User: The target is ribosome-binding factor A from the Terrabacteria group.

Target sequence: MKPKQAEIAVARTLTAAIAELKDPRVPLIVTVERVQISPDLTQAKVFVSSLGEVAPLLEALQHARGHLQREVARALNLRRTPVLEFLEAGQSPFA

Starting nanobody, numbered sequentially along the chain: QVQLVESGGGLVQAGGSLKVSCAASGRSVSDYDLAWFRQAPGKEREFVSGIKRHGMLHYADSVKGRFTISRDNTKNTVSLQMDSLKPEDTAVYYCAAIAVGGDVPPGRFQPFYWGQGTQVTVSS

This is the structural model for those sequences.
């Protein structure tokens, strides 16, 4: 799998998985703006935005990190679970 | 594809109550996160309230404690009960369905499906 294809697949997977989180710090609308994945697919930076405050969102994503990493590994059939780092995107575009 | 039709808008006195409803067809409301937005003349469309598929509720600070969102999967509807209405609540209210899971296109885009809106006018 090429890195660009992996970034799209991770973004799609995380969009769905974040939408299913029951943590009240996760706002209704969360956008995965982009993913930067390492060439060996072992690390990914995930840039997110929202309509609400981003700091509580990042705390919730960090709390759910193990779950989200397993969802990514399962969805992409990866032998190793990639390490996810959640970061604020530069802006919060409203869709 | 889901189709959304709002109803229940009208004219109401300040301090009054009104319930707007959104009927979905084509797909079940249980397949989507659902939201109400509103747009007053000359302003951008703003978030009002939402309900996630698993039931968690969200409200804008300006409506918290006055508005209640609910979903009826049997009637395939989402509703917004609006109490203690103020003139600044005057707007066109839009129902939105937010695509999640397997129907989301690749990339960062997450499709919204919109109704045509229903007018709510609050007079002093």
């Amino acid at each position: 799998m090429k890195p660009k294809q992996a970034e799209i697949a991770v973004a799609r997977t995380l969009t769905a998985a974040i939408a299913e989180l029951k943590d009240p710090r996760v706002p209704l609308i969360v956008t995965v703006e982009r993913v930067q994945i390492s060439p060996d697919l072992t690390q990914a930076k995930v840039f997110v935005s929202s309509l609400g405050e981003v700091a509580p969102l990042l705390e919730a994503l960090q709390h759910a990190r193990g779950h989200l990493q397993r969802e990514v590994a399962r969805a992409l059939n990866l032998r190793r679970t990639p390490v996810l780092e959640f970061l604020e995107a530069g802006q919060s575009p409203f869709a | 594809q889901v189709q959304l039709v709002e109803s229940g808008g009208g004219l109401v006195q300040a301090g009054g109550s009104l319930k707007v409803s959104c009927a979905a067809s084509g797909r079940s409301v249980s397949d989507y996160d659902l939201a109400w937005f509103r747009q007053a003349p000359g302003k951008e469309r703003e978030f009002v309230s939402g309900i996630k598929r698993h039931g968690m509720l969200h409200y804008a600070d300006s409506v918290k404690g006055r508005f209640t969102i609910s979903r009826d999967n049997t009637k395939n509807t989402v509703s917004l009960q609006m109490d203690s209405l103020k003139p600044e609540d005057t707007a066109v209210y839009y129902c939105a369905a937010i695509a999640v899971g397997g129907d989301v296109p690749p990339g960062r885009f997450q499709p919204f499906y919109w109704g045509q809106g229903t007018q709510v006018t609050v007079s002093s």

Model: All structures and effects discussed here come from a prediction model, so real binding may differ.

User: What does K52F+R108N do in the first round?

Model: Predicted affinity decreases sharply. In CDR2, K52 packs against target A19 and hydrogen-bonds to its backbone, while R108 in CDR3 grazes target T31. The variant has no reliable placement. Phenylalanine cannot donate that bond, but either change could be responsible.

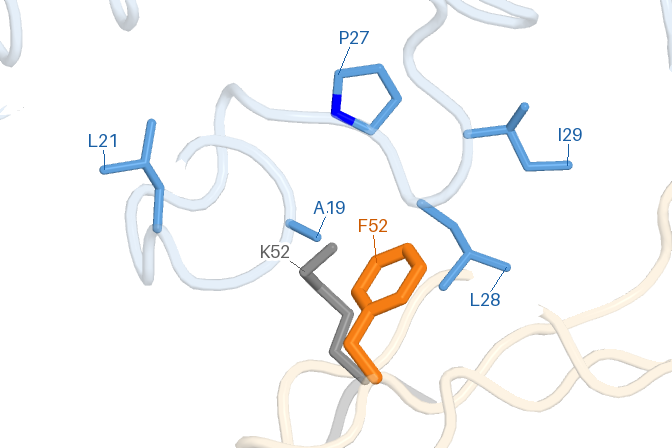
K52F laid onto the parent's pose near target A19, P27 and L28, with the old side chain gray, the new one orange and target residues blue. Dashes in these pictures mark polar contacts in a single prediction; the text counts only contacts that most of the models share.

User: What about D33I+G102K?

Model: The modelled interaction gets stronger, and this becomes the parent. Position 33 in CDR1 still rests against target L28, plausibly a better neighbor for isoleucine than for charged aspartate. G102 skims target R12, whereas K102 has no lasting contact. Binder K52 gains contacts with target L28 and the P27 backbone, while I98 leaves L28. Neither change can be credited alone.

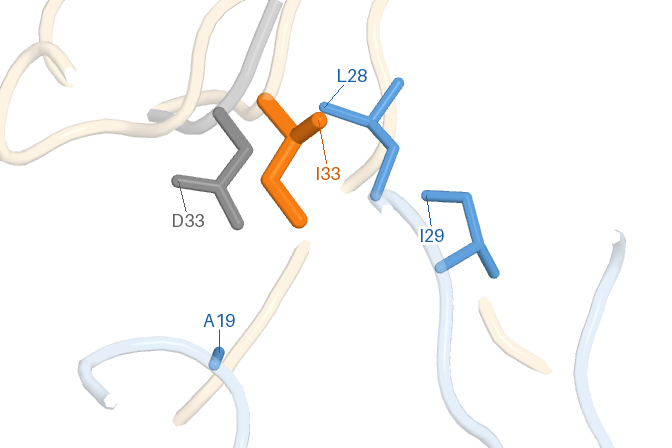
D33I beside target A19, L28 and I29.

User: And V104A in CDR3?

Model: It is predicted to boost binding and is carried forward. V104 has no persistent target contact, and alanine only brushes target R12. However, binder F109 gains packing on I8, A11 and R12 of the target helix, as binder R108 leaves target E33. The smaller side chain may let the loop settle against that helix.

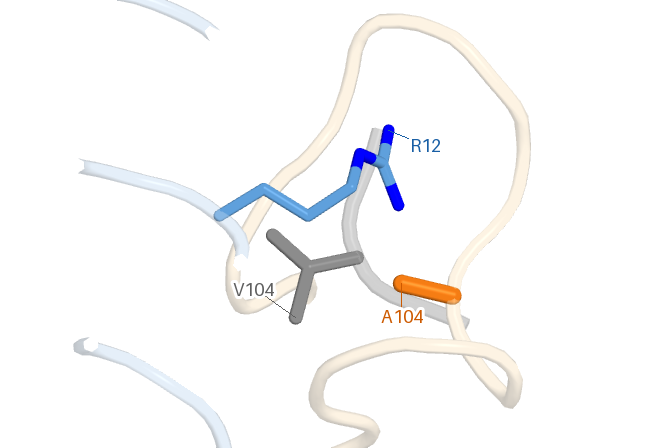
V104A near target R12.

User: How does G50P fare?

Model: Predicted affinity falls steeply. G50 in CDR2 lightly touches target L28, and with proline the model finds no dependable binding arrangement. The ring may crowd this spot or distort the backbone.

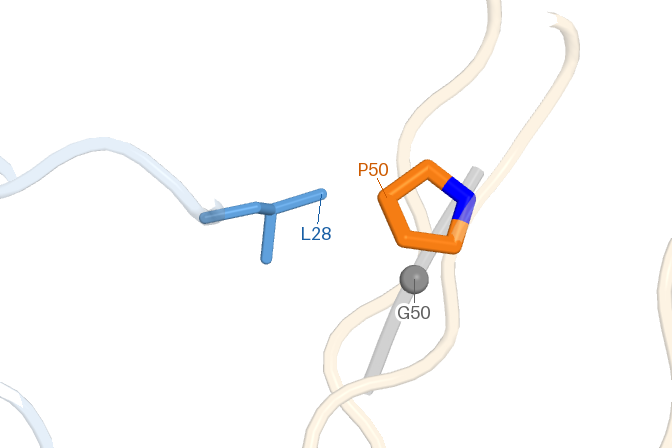
G50P next to target L28.

User: What happens with K52W?

Model: The modelled interaction gets much weaker, with no convincing pose. Lysine lies against target L28 and hydrogen-bonds to the backbone of P27. A bulky, rigid tryptophan probably cannot reproduce that slender reach.

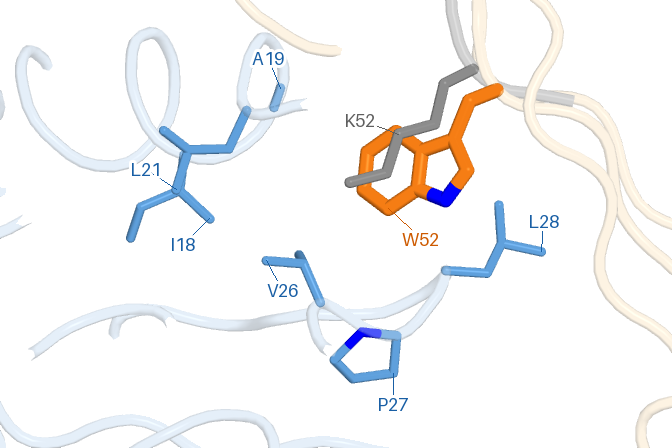
K52W among target A19, V26, P27 and L28.

User: And K52Y+F109W?

Model: The pair is predicted to diminish binding greatly. In the parent, K52 bonds to the target backbone and F109 covers target I8, A11, R12 and T15. The variant cannot be placed with confidence. Both side chains grow, so crowding at either is possible.

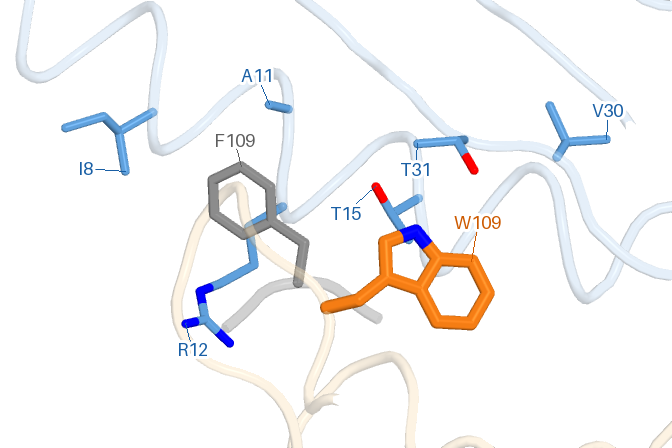
F109W laid onto the parent's pose near target I8, A11, R12 and T15.

User: What does F112L in CDR3 do?

Model: Predicted affinity drops a long way. F112 packs against target I29, but leucine keeps no stable contact. Binder F109 shifts to I29, abandoning target I8, A11 and R12, and new contacts from binder P106 and R108 do not compensate. The ring's reach seems to hold the loop in position.

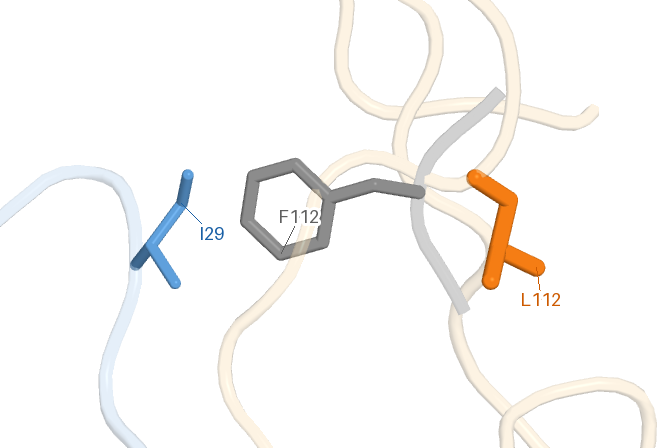
F112L beside target I29.

User: How about A104I?

Model: The modelled interaction gets weaker. Both residues just graze target R12, but binder P106 now packs on target A11 and R12, while F109 loses those and I8. As with valine, a branched side chain here appears to favor a poorer loop arrangement.

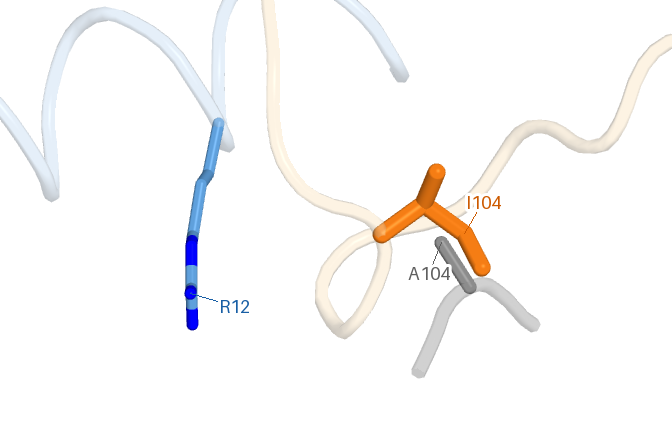
A104I near target R12.

User: What follows from G50S?

Model: A large decrease in predicted affinity. Glycine sits at the edge of target L28, and even serine leaves the complex without a trustworthy pose. There may be no room for a side chain.

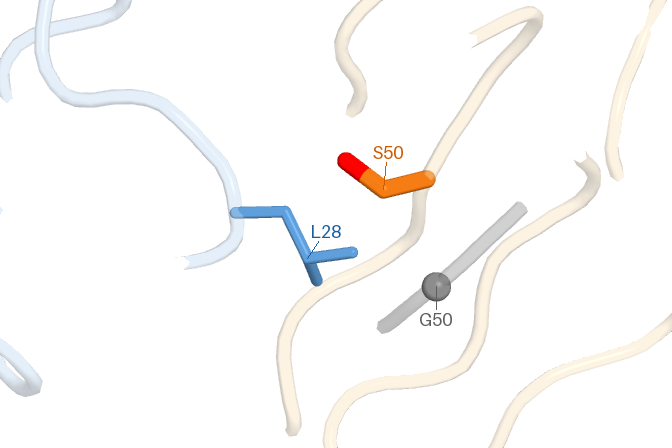
G50S next to target L28.

User: And its neighbor, with I51M?

Model: Predicted affinity is essentially unchanged, so the parent stays. Isoleucine and methionine each make only glancing contact with target L28, suggesting this side chain contributes little to the interface.

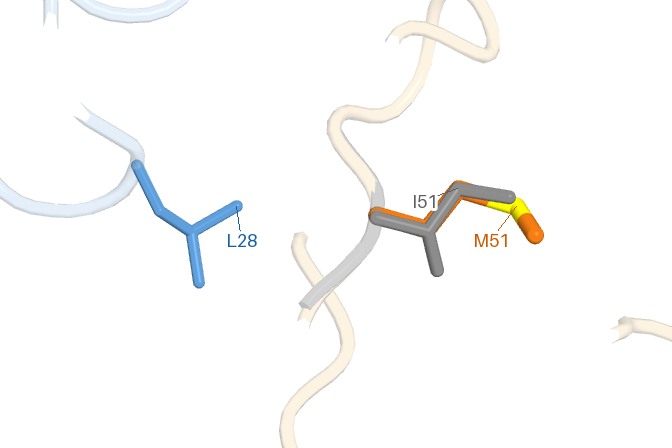
I51M near target L28.

User: What does F109V do?

Model: Predicted affinity increases greatly, making this the new parent. Valine gives up target I8 but keeps A11, R12 and T15, and the backbone of binder P105 gains a hydrogen bond to R12. A compact hydrophobic residue may let CDR3 fit the helix more closely. The gain comes despite binder M56, V100 and Q110 losing contacts with target P24, A19 and V30, respectively.

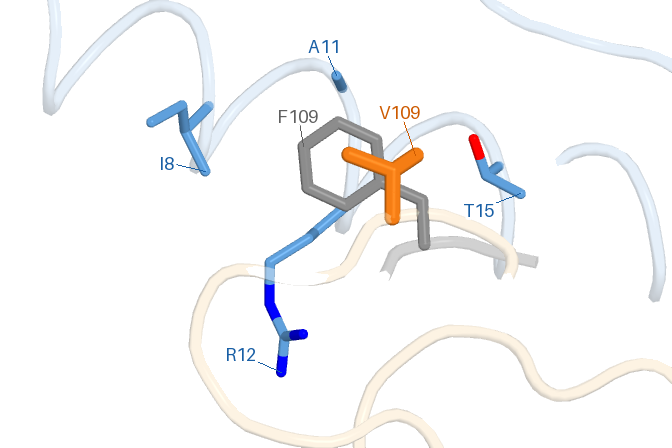
F109V against target I8, A11, R12 and T15.

User: How does G50D turn out?

Model: It is predicted to diminish binding severely, and no credible pose emerges. Aspartate adds bulk and charge where glycine just meets hydrophobic target L28. Since proline and serine also fare badly, lack of space is the likelier common cause.

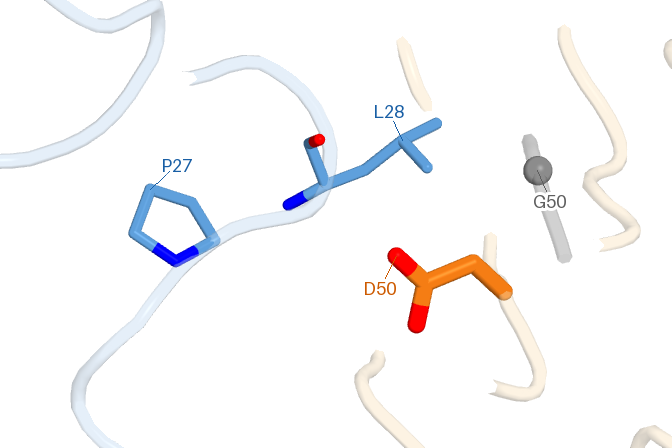
G50D beside target P27 and L28.

User: What about G101S in CDR3?

Model: The modelled interaction weakens substantially. Serine keeps glycine's backbone hydrogen bond to target R12. Binder V109 loses target A11, while M56 regains target P24. These small shifts do not readily explain so large an effect.

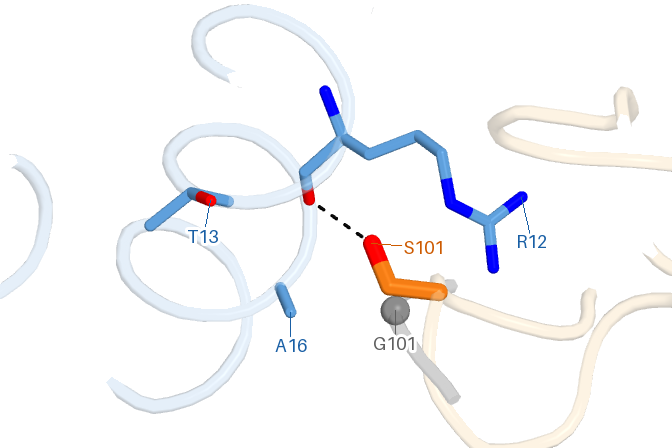
G101S near target R12, T13 and A16.

User: And G101V?

Model: Predicted affinity decreases markedly. Valine merely brushes target T15, and the backbone bonds from binder positions 101, 105 and 108 to target R12 disappear. Binder V100 also leaves target A16. The loop may need glycine's small size or backbone freedom.

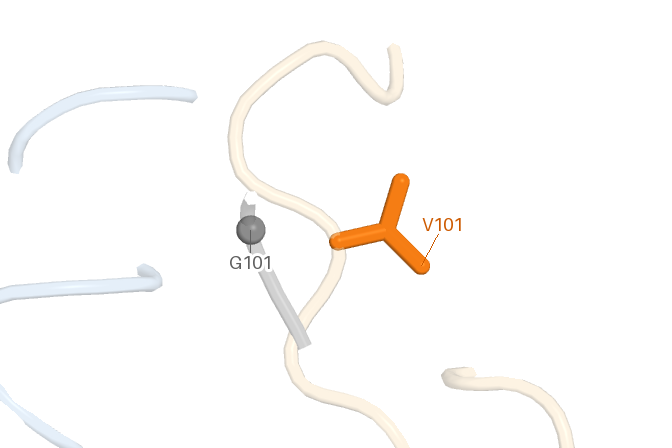
G101V, with the parent laid onto the variant's pose and no target residue close enough to draw.

User: What is the effect of G107L+R108Y?

Model: Together they make the modelled interaction far weaker. L107 grazes target I8 instead of R12, and Y108 trades a backbone bond to R12 for packing on target I8, A11 and E33. Binder G101 also loses R12, and V100 slides from target T15 and A16 to A19. The added contacts apparently cannot replace the hold on R12, though the two changes cannot be separated.

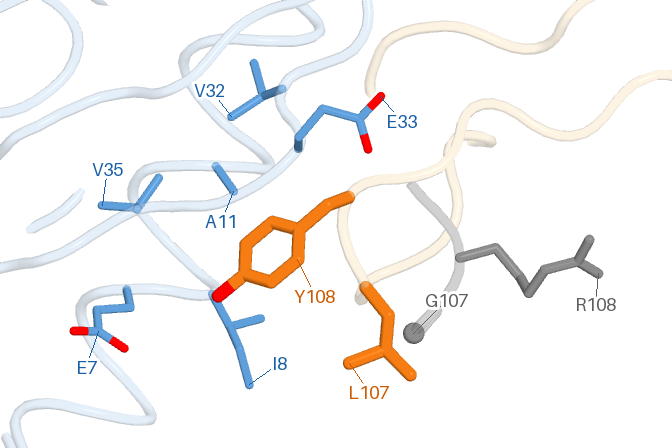
G107L+R108Y near target I8, A11 and E33, with the parent laid onto the variant's pose.

User: And H58F in CDR2?

Model: Predicted binding stays about level, and the parent is kept. Either ring packs on target P27 and L28, so a flat surface seems to matter more than histidine's polarity.

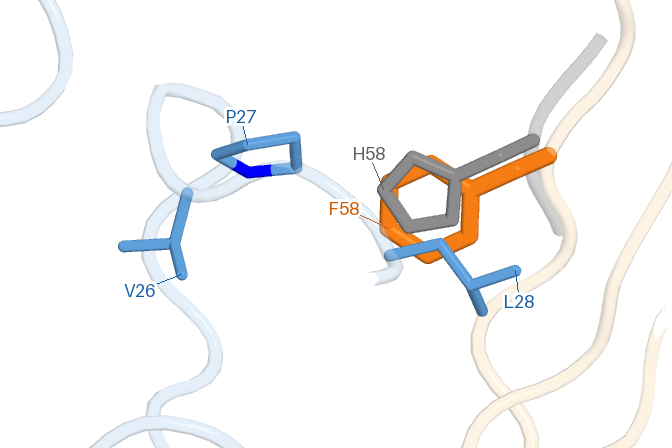
H58F against target V26, P27 and L28.

User: What does K52L+R53N do?

Model: Predicted affinity falls heavily, and the binder's placement becomes uncertain. In the parent, K52 hydrogen-bonds to the backbone of target V26 and P27, and R53 forms a salt bridge with target E20. The replacements lack both positive charges, and either loss could matter.

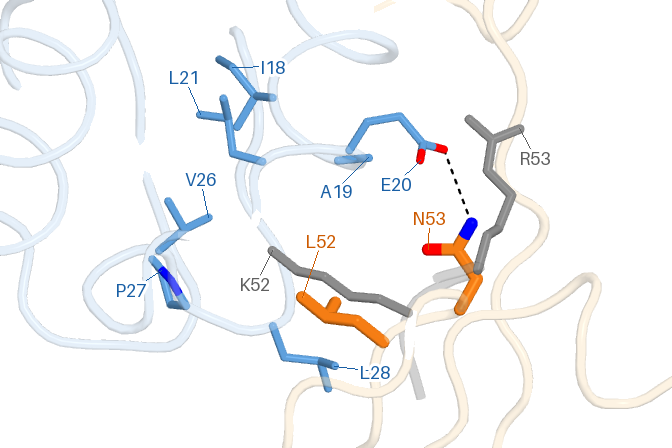
K52L+R53N near target E20, V26, P27 and L28.

User: How about K52M+V109F?

Model: This combination is predicted to diminish binding considerably. Methionine packs on target A19 and L28 but lacks lysine's hydrogen bonds. F109 reaches target I8 again, and binder Q110 regains its bond to target V30, while R108 loses its bond to target R12. Because V109F undoes a large predicted gain, methionine's share is unclear.

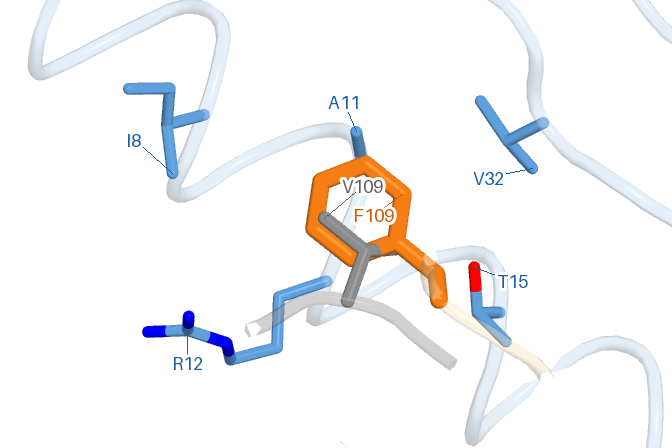
V109F against target I8, A11, R12 and T15.

User: And G101K?

Model: The modelled interaction gets much weaker. Lysine only skims target T15, and the backbones of binder positions 101 and 108 lose target R12. Charge repulsion is possible, but the neutral replacements also suffer, pointing to a need for glycine itself.

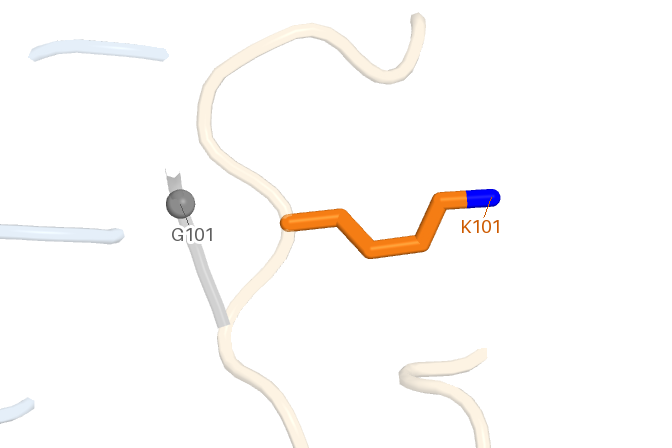
G101K, with the parent laid onto the variant's pose and no target residue close enough to draw.

User: Which design is best overall?

Model: The one carrying D33I+G102K+V104A+F109V. Its predicted affinity is far above the start's, and its interface is modelled with confidence.

Final sequence: QVQLVESGGGLVQAGGSLKVSCAASGRSVSDYILAWFRQAPGKEREFVSGIKRHGMLHYADSVKGRFTISRDNTKNTVSLQMDSLKPEDTAVYYCAAIAVGKDAPPGRVQPFYWGQGTQVTVSS

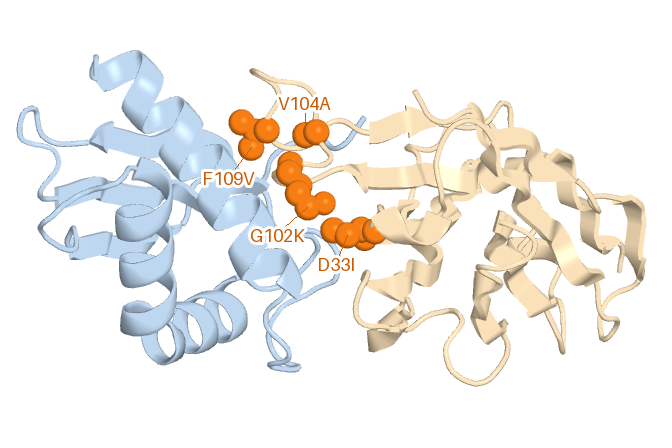
The final complex, with the target pale blue, the binder pale orange and side chains that differ from the start as orange spheres.

User: What does this target want from a binder?

Model: The predictions favor a close fit to two areas. At the target's P27–I29 loop, they favor hydrophobic packing from binder I33, F47, I98 and especially aromatic F112, with either histidine or phenylalanine at 58. Slender, positive K52 supplies hydrogen bonds to the target backbone. Nearby, binder R53 pairs with target E20 and H54 bonds to the L21 backbone, though neither is tested alone.

At the target's A11–A16 helix, they favor compact CDR3 residues: alanine at 104, valine at 109 and V100 against target T15 and A16. The backbones of binder G101, P105 and R108 hydrogen-bond to target R12.

The predictions argue against replacing G50 or G101, putting bulk at 52, enlarging 104 or 109, shrinking F112, or trading the bonds to target R12 for extra packing.